An arginine on one of the target's helices sat among three side chains of the starting binder, forming salt bridges with a glutamate and an aspartate while a valine rested against it. The target was a DUF7832 domain-containing protein from Gammaproteobacteria, and the binder was a 63-residue miniprotein. Nothing was measured in a laboratory: all structures and outcomes here were computed predictions.

The target sequence, possibly one domain of the full protein: MMSEVYATVQFGREQDNTQLLGVIVAFLASRDLLDNVLVARHGSAVARLKMQDLKGAEFLTTVLDGELCAEHCNDLGRAFCKANLQGEAGAELAAMVADSQVQDWQLFDELLPKMSQSLRALAAPKRGLKQLAAKVLQFPTRKR

The starting binder: GPPLPEILAVEAVFYPRSGWWEVDFELSNDEEIPVIYNLDGLSDEEAEEYGKELLYKYLEAEQ

The two are predicted to dock like this:
């Protein structure tokens, strides 16, 4: 049985999804949502990604062979990918990326509150609310 | 007013290039609240404590 493919890297100005997928993969690594066997096999690359020394798009293309699949994720990671690469939430994140004027780790910072909100909403279904929107409290950046 | 919810679990995550701490709280009222802030030089334990301070200030203001 083939693993479900959540996204395949596409390059080019009109179809380029490398920024969105790079941010998603970086978040998966940072929150320990990758499959344990994958992490063990590619420990150095995963460590660099978590330290933000390797971009998510580079990890996706070099370690995952350009495809983000269910087998790359643990159970919560699979739920996160479905929620954030498909359907209404996926369209919302894609729109945020399309509207953004930054790339790579600055883009990650812009999307972080939304990704964290989505993850916590998924982690809480046992309490009788399957789609509870988590509150995210974000305090000012160090700009000042 | 009603008593503030109790913290049932806490987990801190640091994003080193971004400089963000994220401290995820699970509360007794079934809320899941990430608290995200930028403050350098903290241990995980210090980040959890600062995150708790920010969380309680928010919850008290909501009353």

That arginine was target Arg31, and its partners were binder Glu22, Asp24 and Val13. Nearby, the loop between the binder's first two strands reached target Gln52, while the third strand paired, backbone to backbone, with target Leu137 and Phe139. Each mutant was made from the current lead, initially the starting binder, and compared with it.

L55E replaced a leucine in the binder's helix that only grazed target Leu137. It was predicted to destabilize the complex severely, and the mutant could not be placed reliably on the target. So small a contact did not explain the loss; the leucine may have supported the binder's own fold, where a charge could be costly.

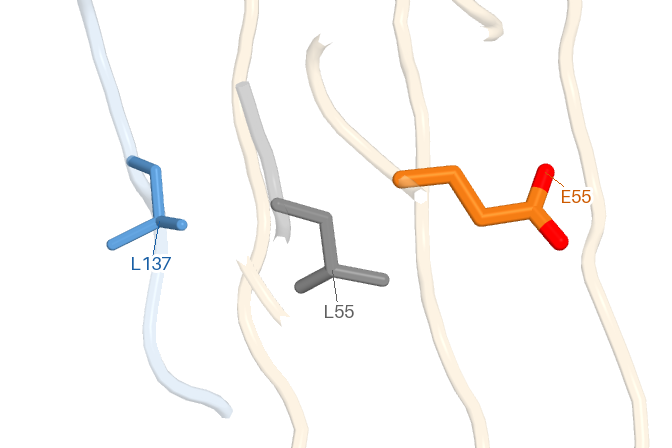
L55E overlaid on the earlier design's pose, with the old side chain gray, the new one orange and target Leu137 blue. The close-ups each come from a single predicted structure, whose polar contacts are dashed; some don't hold up in repeat predictions, and the text doesn't count them.

P34L+L54M+Y58W changed third-strand Pro34, which lay against target Ser116, Arg120 and Val136, and two helix residues, Leu54 and Tyr58, which touched target Phe139 and Leu137, respectively. This mutant was expected to be a far weaker binder. No dependable arrangement of the complex emerged. The substitutions may have upset packing around the paired strands, but their effects could not be separated.

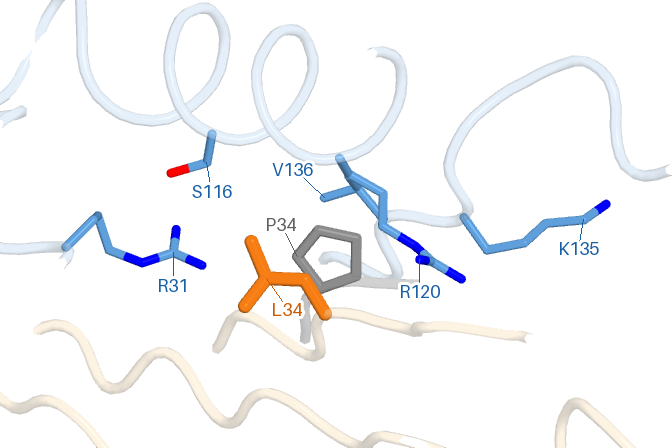
P34L with target Arg31, Ser116, Arg120, Lys135 and Val136.

S18G removed a binder loop side chain that hydrogen-bonded to target Gln52 and Asp109; the serine's backbone also bonded to Gln52. The substitution was predicted to strengthen binding greatly, and the mutant became the current lead. Gly18 hardly contacted either partner, but binder Arg17 gained a hydrogen bond to the backbone of target Gln52, and binder Trp20 traded target Gln138 for Asp109. Binder Glu31 lost its salt bridge to target Lys135. Glycine can adopt backbone angles that strain other residues, so a more comfortable turn may have outweighed the lost bonds.

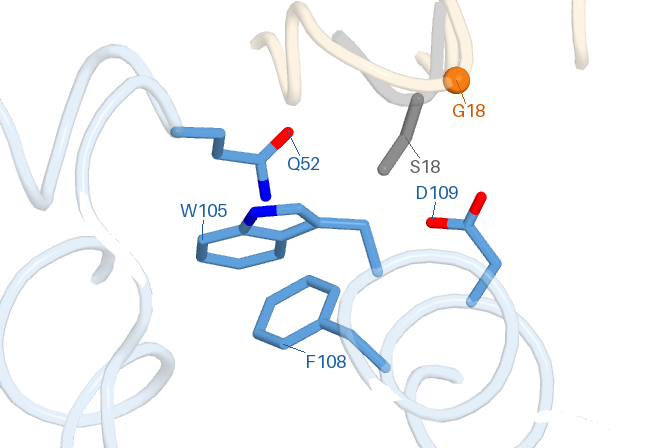
S18G with target Gln52, Trp105, Phe108 and Asp109.

In Y15F+D40P+Y58K, first-strand Tyr15 had rested on target Ser30, Phe108 and Leu112, while binder loop residue Asp40 had no consistent partner. Binder Tyr58 had touched target Lys135 and Leu137, hydrogen-bonding to the lysine. Together the substitutions were predicted to weaken binding sharply. Phe15 kept the same neighbours, whereas Lys58 retained only Leu137, and binder Ile33 now touched target Lys135. A positive charge near that lysine may have been unfavorable, though proline could also have strained the binder's loop.

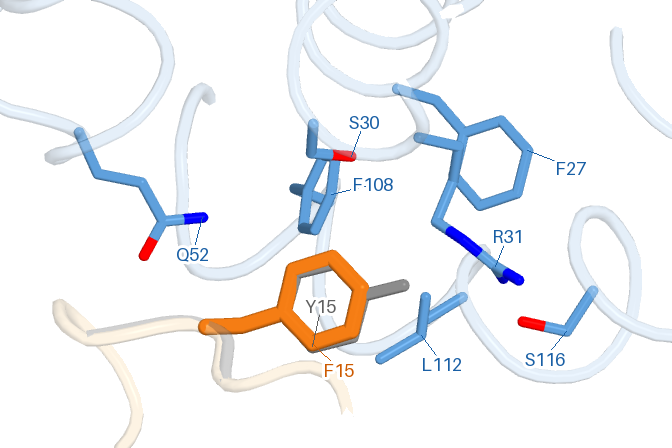
Y15F among target residues including Ser30, Arg31, Phe108 and Leu112.

R17E+W20Y+D30E altered binder Arg17, which bonded to target Gln52 and leaned on Trp105; binder Trp20, which touched target Asp109; and binder Asp30, which met target Arg127 and Lys130. A much weaker binder was expected, and its position on the target was uncertain. Reversing the loop's charge near acidic target Asp109 was one plausible cause, and shrinking the tryptophan ring was another.

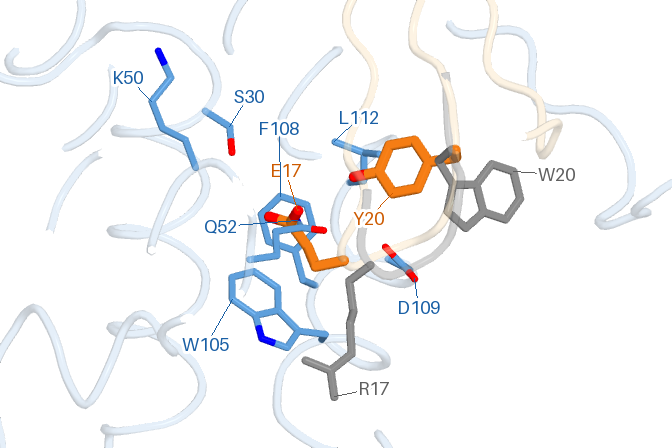
R17E and W20Y overlaid on the earlier design's pose, with target residues including Gln52, Trp105 and Asp109.

R17N+E31I+P34E replaced the same loop arginine, along with binder Glu31, which skimmed target Arg127, Ala133 and Lys135, and binder Pro34, which sat against target Arg120 and Val136. The combination was predicted to destabilize the complex greatly, leaving no trustworthy contacts to inspect. Glutamate might seem a natural partner for Arg120, but partly burying its charge beside Val136 could have been expensive. The shorter residue at binder position 17 might also have lost its reach to target Trp105.

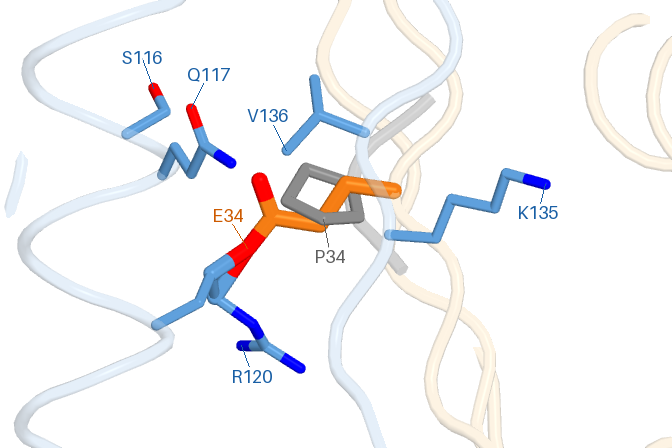
P34E with target Ser116, Gln117, Arg120, Lys135 and Val136.

R17K+P34I+I36L again changed binder Arg17 and Pro34, this time with third-strand Ile36, which nestled among target Leu112, Pro113, Val136 and Gln138. The mutant was expected to be a stronger binder and became the current lead, carrying these substitutions forward with S18G. Lys17 still met target Gln52 and Trp105, and Leu36 kept its predecessor's contacts. Ile34 added target Ser116, Gln117 and Ala134 to its neighbours, and both it and binder Glu32 formed backbone hydrogen bonds with target Lys135, although binder Val35 lost contact with target Leu137.

Proline lacks the backbone amide hydrogen used in strand pairing, so replacing it plausibly extended the sheet. Yet the mutants with leucine or glutamate there had fared badly. Isoleucine's strand-favoring, nonpolar shape may have mattered too, but none of these substitutions was tested alone.

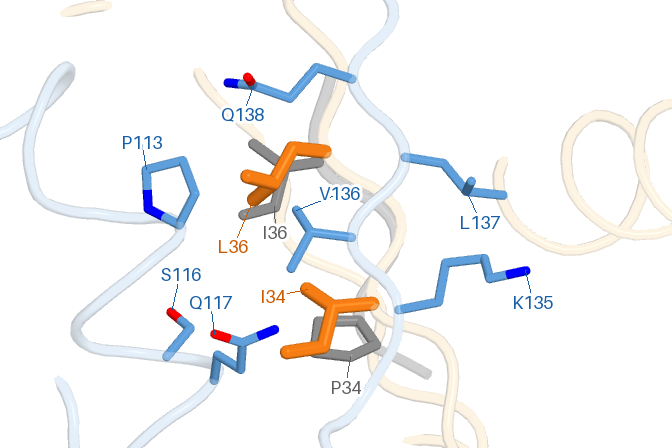
I36L and P34I with target residues including Pro113, Ser116, Gln117, Lys135 and Val136.

D24E+F25I+I34T changed the new isoleucine and two second-strand residues: Asp24, which paired with target Arg31 and touched Arg120, and Phe25, which only brushed Arg120. These substitutions were predicted to weaken binding. Glu24 kept the salt bridge, and both Thr34 and the Ile25 backbone hydrogen-bonded to target Arg120. Strand pairing survived, but Thr34 no longer lay against target Ser116, Gln117 or Ala134. Extra hydrogen bonds apparently did not repay the lost packing, whether at the interface or within the binder.

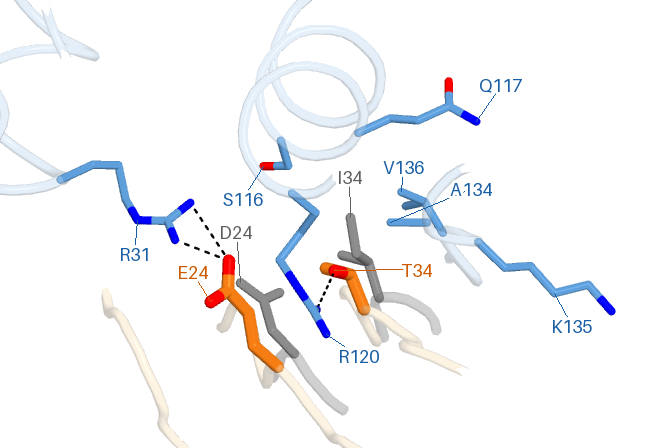
I34T and D24E with target residues including Arg31, Ser116, Arg120 and Val136.

D30W put a large ring on the binder's third strand, where aspartate had made only glancing contact with target Arg127. Predicted binding was essentially unchanged, so the current lead stayed. Trp30 lay against Arg127, and binder Glu26 gained a salt bridge to it. Contacts with a presumably mobile target loop may have been worth little.

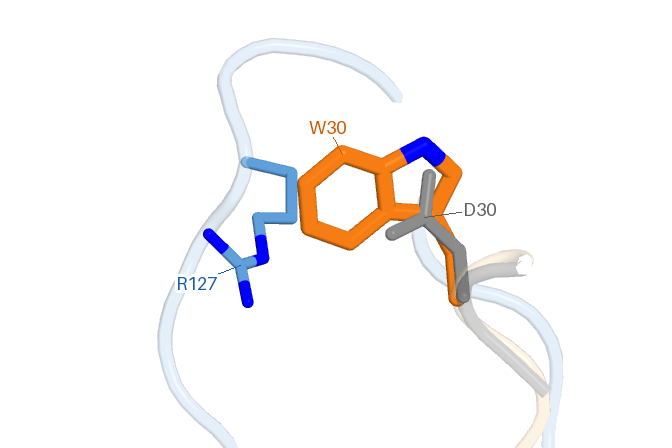
D30W with target Arg127.

V13F+E26D+L39Q replaced binder Val13, which touched target Arg31, and binder Glu26 and Leu39, which just reached target Arg120 and Thr141, respectively. The mutant was expected to bind about as well as the current lead and was not kept. Phe13 stayed against Arg31, and binder Asp26 and Asp24 both formed salt bridges to target Arg120. Meanwhile binder Trp20 lost target Pro140 and binder Leu36 lost target Val136, so gains and losses may have cancelled.

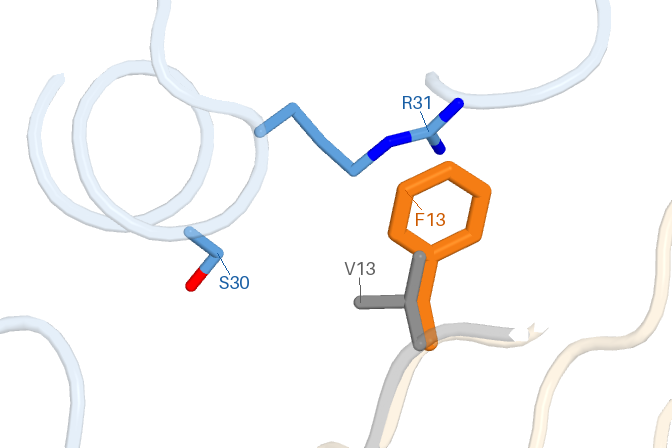
V13F with target Ser30 and Arg31.

Y15I removed the binder ring that lay against target Ser30, Phe108 and Leu112 and, in the current lead, hydrogen-bonded to Arg31. This substitution was predicted to destabilize the complex substantially. Ile15 touched target Arg31, Phe108 and Leu112 but lost Ser30 and the hydrogen bond. The adjoining loop also shifted: binder Pro16 left target Gln52, and binder Lys17 exchanged its Gln52 backbone bond and Trp105 contact for target Ala26, Lys50 and Phe108. The tyrosine probably both filled this patch and positioned the loop.

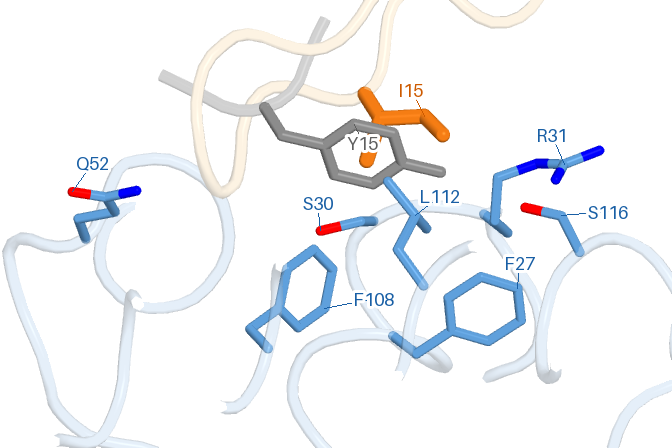
Y15I among target residues including Ser30, Arg31, Gln52, Phe108 and Leu112.

L36T+N38T+L39T placed threonines along the binder's third strand. Leu36 had contacted target Leu112, Pro113, Val136 and Gln138, Asn38 had bonded through its backbone to target Thr141, and Leu39 had lightly touched that same residue. The result was expected to be a far weaker binder, with no reliable placement on the target. Threonine generally suits strands, so a likelier problem was its small, polar side chain in the largely nonpolar space around position 36, though the other substitutions may have contributed.

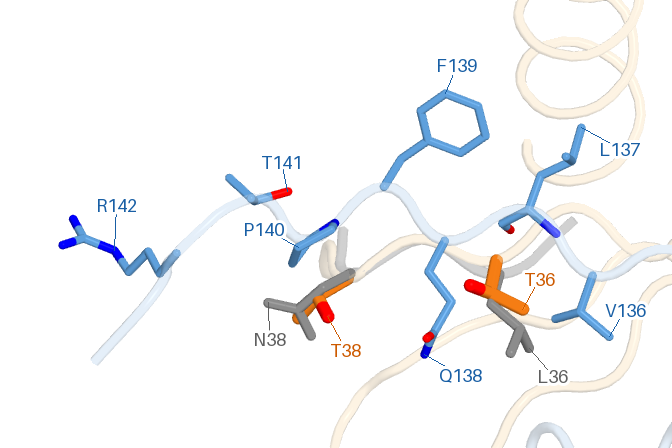
L36T and N38T overlaid on the earlier design's pose, with target Val136 through Arg142.

V13H exchanged the first-strand valine beside target Arg31 for a polar ring. It was predicted neither to stabilize nor to destabilize the complex appreciably, and was not carried forward. His13 kept the contact and added a hydrogen bond to Arg31, while binder Asn38 gained one to the backbone of target Thr141. Such bonds may simply have replaced bonds to water.

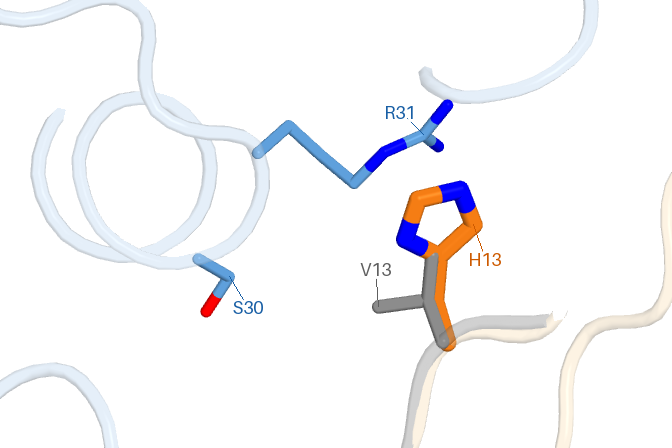
V13H with target Ser30 and Arg31.

With Y37H, the binder gave up a third-strand tyrosine that rested on target Phe139. Expected binding remained about level, and the current lead was retained. His37 scarcely reached Phe139, and binder Asn38 again bonded to the backbone of target Thr141. The contact between the rings seemed dispensable, perhaps because binder Val35 and Leu54 also covered that phenylalanine.

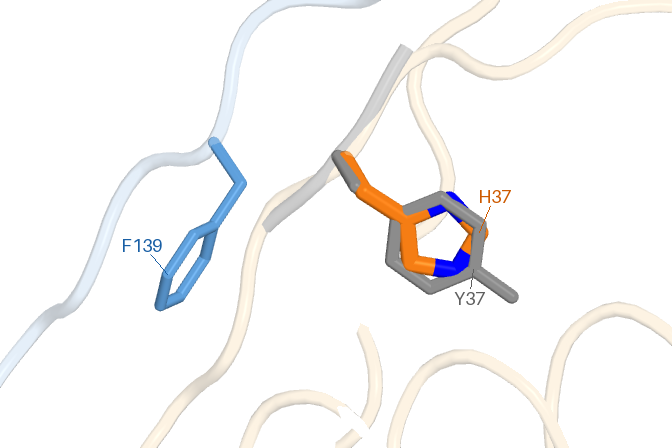
Y37H with target Phe139.

E32D shortened a third-strand acid that formed a salt bridge with target Arg120, touched Ala134 and paired with the Lys135 backbone. The mutant was expected to be a comparable binder and was set aside. Asp32 preserved all those interactions, which probably explained the tolerance. Elsewhere, binder Glu31 gained a salt bridge to target Lys135, and binder Leu36 lost contact with target Leu112.

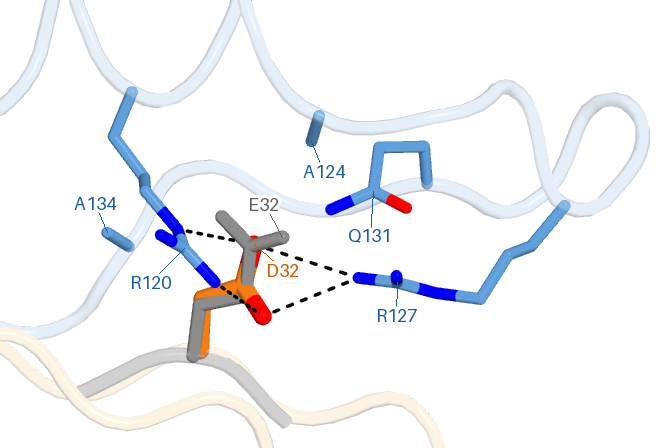
E32D with target Arg120, Ala124, Arg127, Gln131 and Ala134.

E22Y replaced the second-strand glutamate that formed a salt bridge with target Arg31 and a hydrogen bond with target Ser116. It was predicted to weaken binding drastically, and no convincing bound position remained. Tyrosine is bulky and uncharged, so it probably could not reproduce this link between separate parts of the target's helical surface.

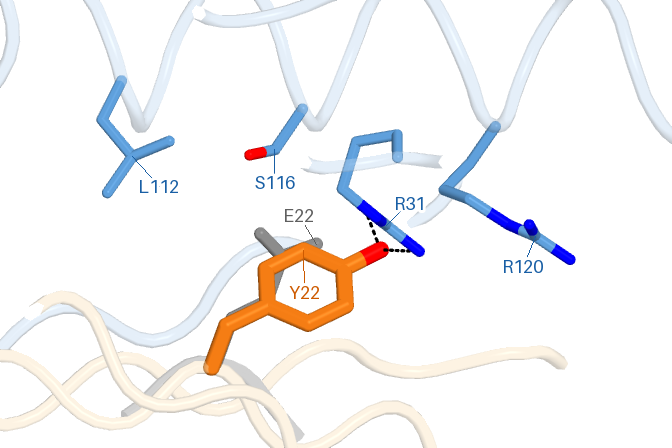
E22Y with target Arg31, Leu112, Ser116 and Arg120.

Y58W, now on its own, enlarged the binder helix residue that lay over target Lys135 and Leu137 and hydrogen-bonded to the lysine. The complex was predicted to be about as stable as before, and the current lead stood. Trp58 kept both packing contacts without the hydrogen bond, suggesting that the ring mattered more than the hydroxyl. This also made Y58W a less likely cause of the loss in P34L+L54M+Y58W, although that mutant had a different background.

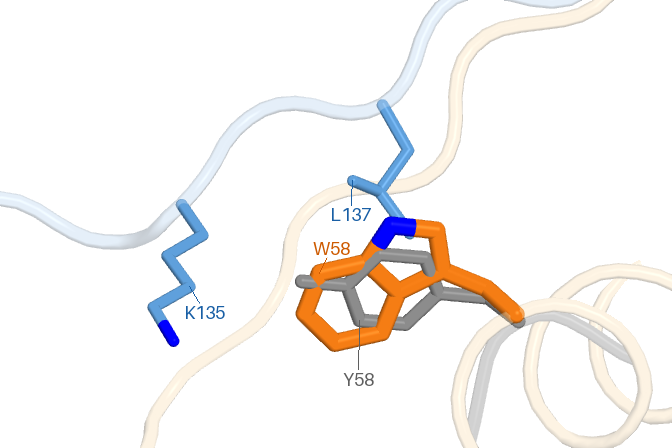
Y58W with target Lys135 and Leu137.

F25Q put a polar amide in place of a second-strand phenylalanine that had only marginal contact with target Arg120. It was predicted to destabilize the complex greatly, and the binder's placement became uncertain. The interface offered little explanation. Because side chains alternate sides along a strand, Phe25 probably pointed away from binder Asp24 and into the binder's core, where glutamine would fit poorly.

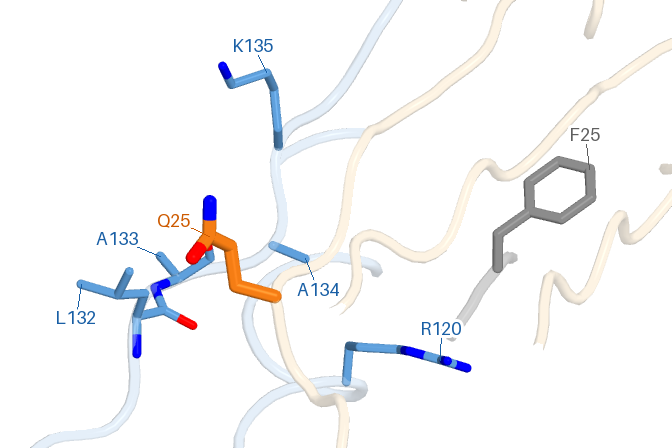
F25Q overlaid on the earlier design's pose, with target Arg120 and Leu132 through Lys135.

L36F introduced a ring where the binder's leucine met target Leu112, Pro113, Val136 and Gln138. It was predicted to leave binding much the same and was not adopted. Phe36 kept those neighbours and the backbone bonds to target Leu137 and Phe139. The site apparently accepted several sizeable nonpolar shapes.

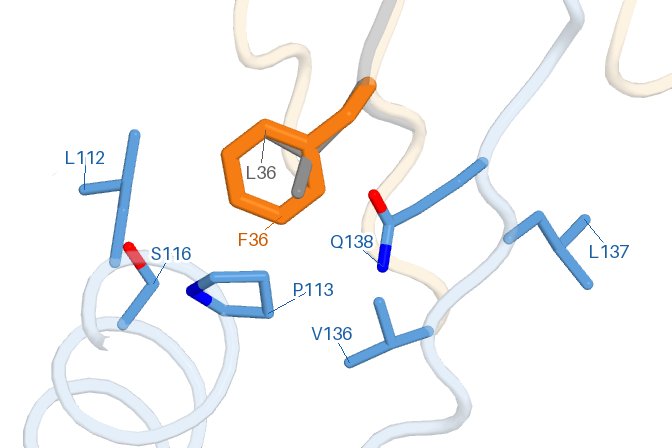
L36F with target residues including Leu112, Pro113, Val136 and Gln138.

The best design overall was S18G+R17K+P34I+I36L, which had a confidently modelled interface and was expected to be a far stronger binder than the starting design.

Its sequence: GPPLPEILAVEAVFYPKGGWWEVDFELSNDEEIIVLYNLDGLSDEEAEEYGKELLYKYLEAEQ

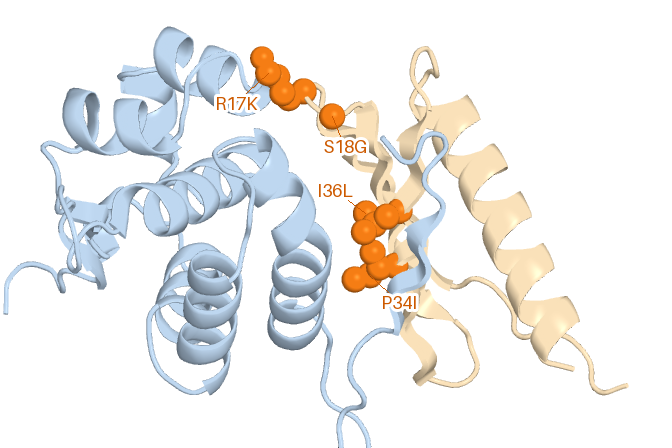
The whole final complex, with the target pale blue, the binder pale orange and the side chains that differ from the start as orange spheres.

The predictions favored a binder whose third strand paired with target Lys135, Leu137 and Phe139 and presented nonpolar side chains beside target Val136. That meant isoleucine at binder position 34 and leucine or phenylalanine at 36, although the evidence for position 34 came only from combined substitutions. Against the target's helices, they favored binder Tyr15 near target Phe108 and Leu112, and binder Glu22 between target Arg31 and Ser116. Acids at binder positions 24 and 32 paired with target Arg31 and Arg120. The binder's loop did best with glycine at 18, the clearest single gain, beside a long, positive side chain at 17.

Binder positions 13, 30 and 37 tolerated the changes tried, and 58 accepted either tyrosine or tryptophan, but added peripheral contacts brought no predicted benefit. The predictions argued against swapping Tyr15 for isoleucine or Glu22 for tyrosine and, less directly, against polar side chains at 34 and 36. They also favored keeping binder Phe25 and Leu55 nonpolar, since these residues hardly met the target yet probably supported the fold that held the interface in place.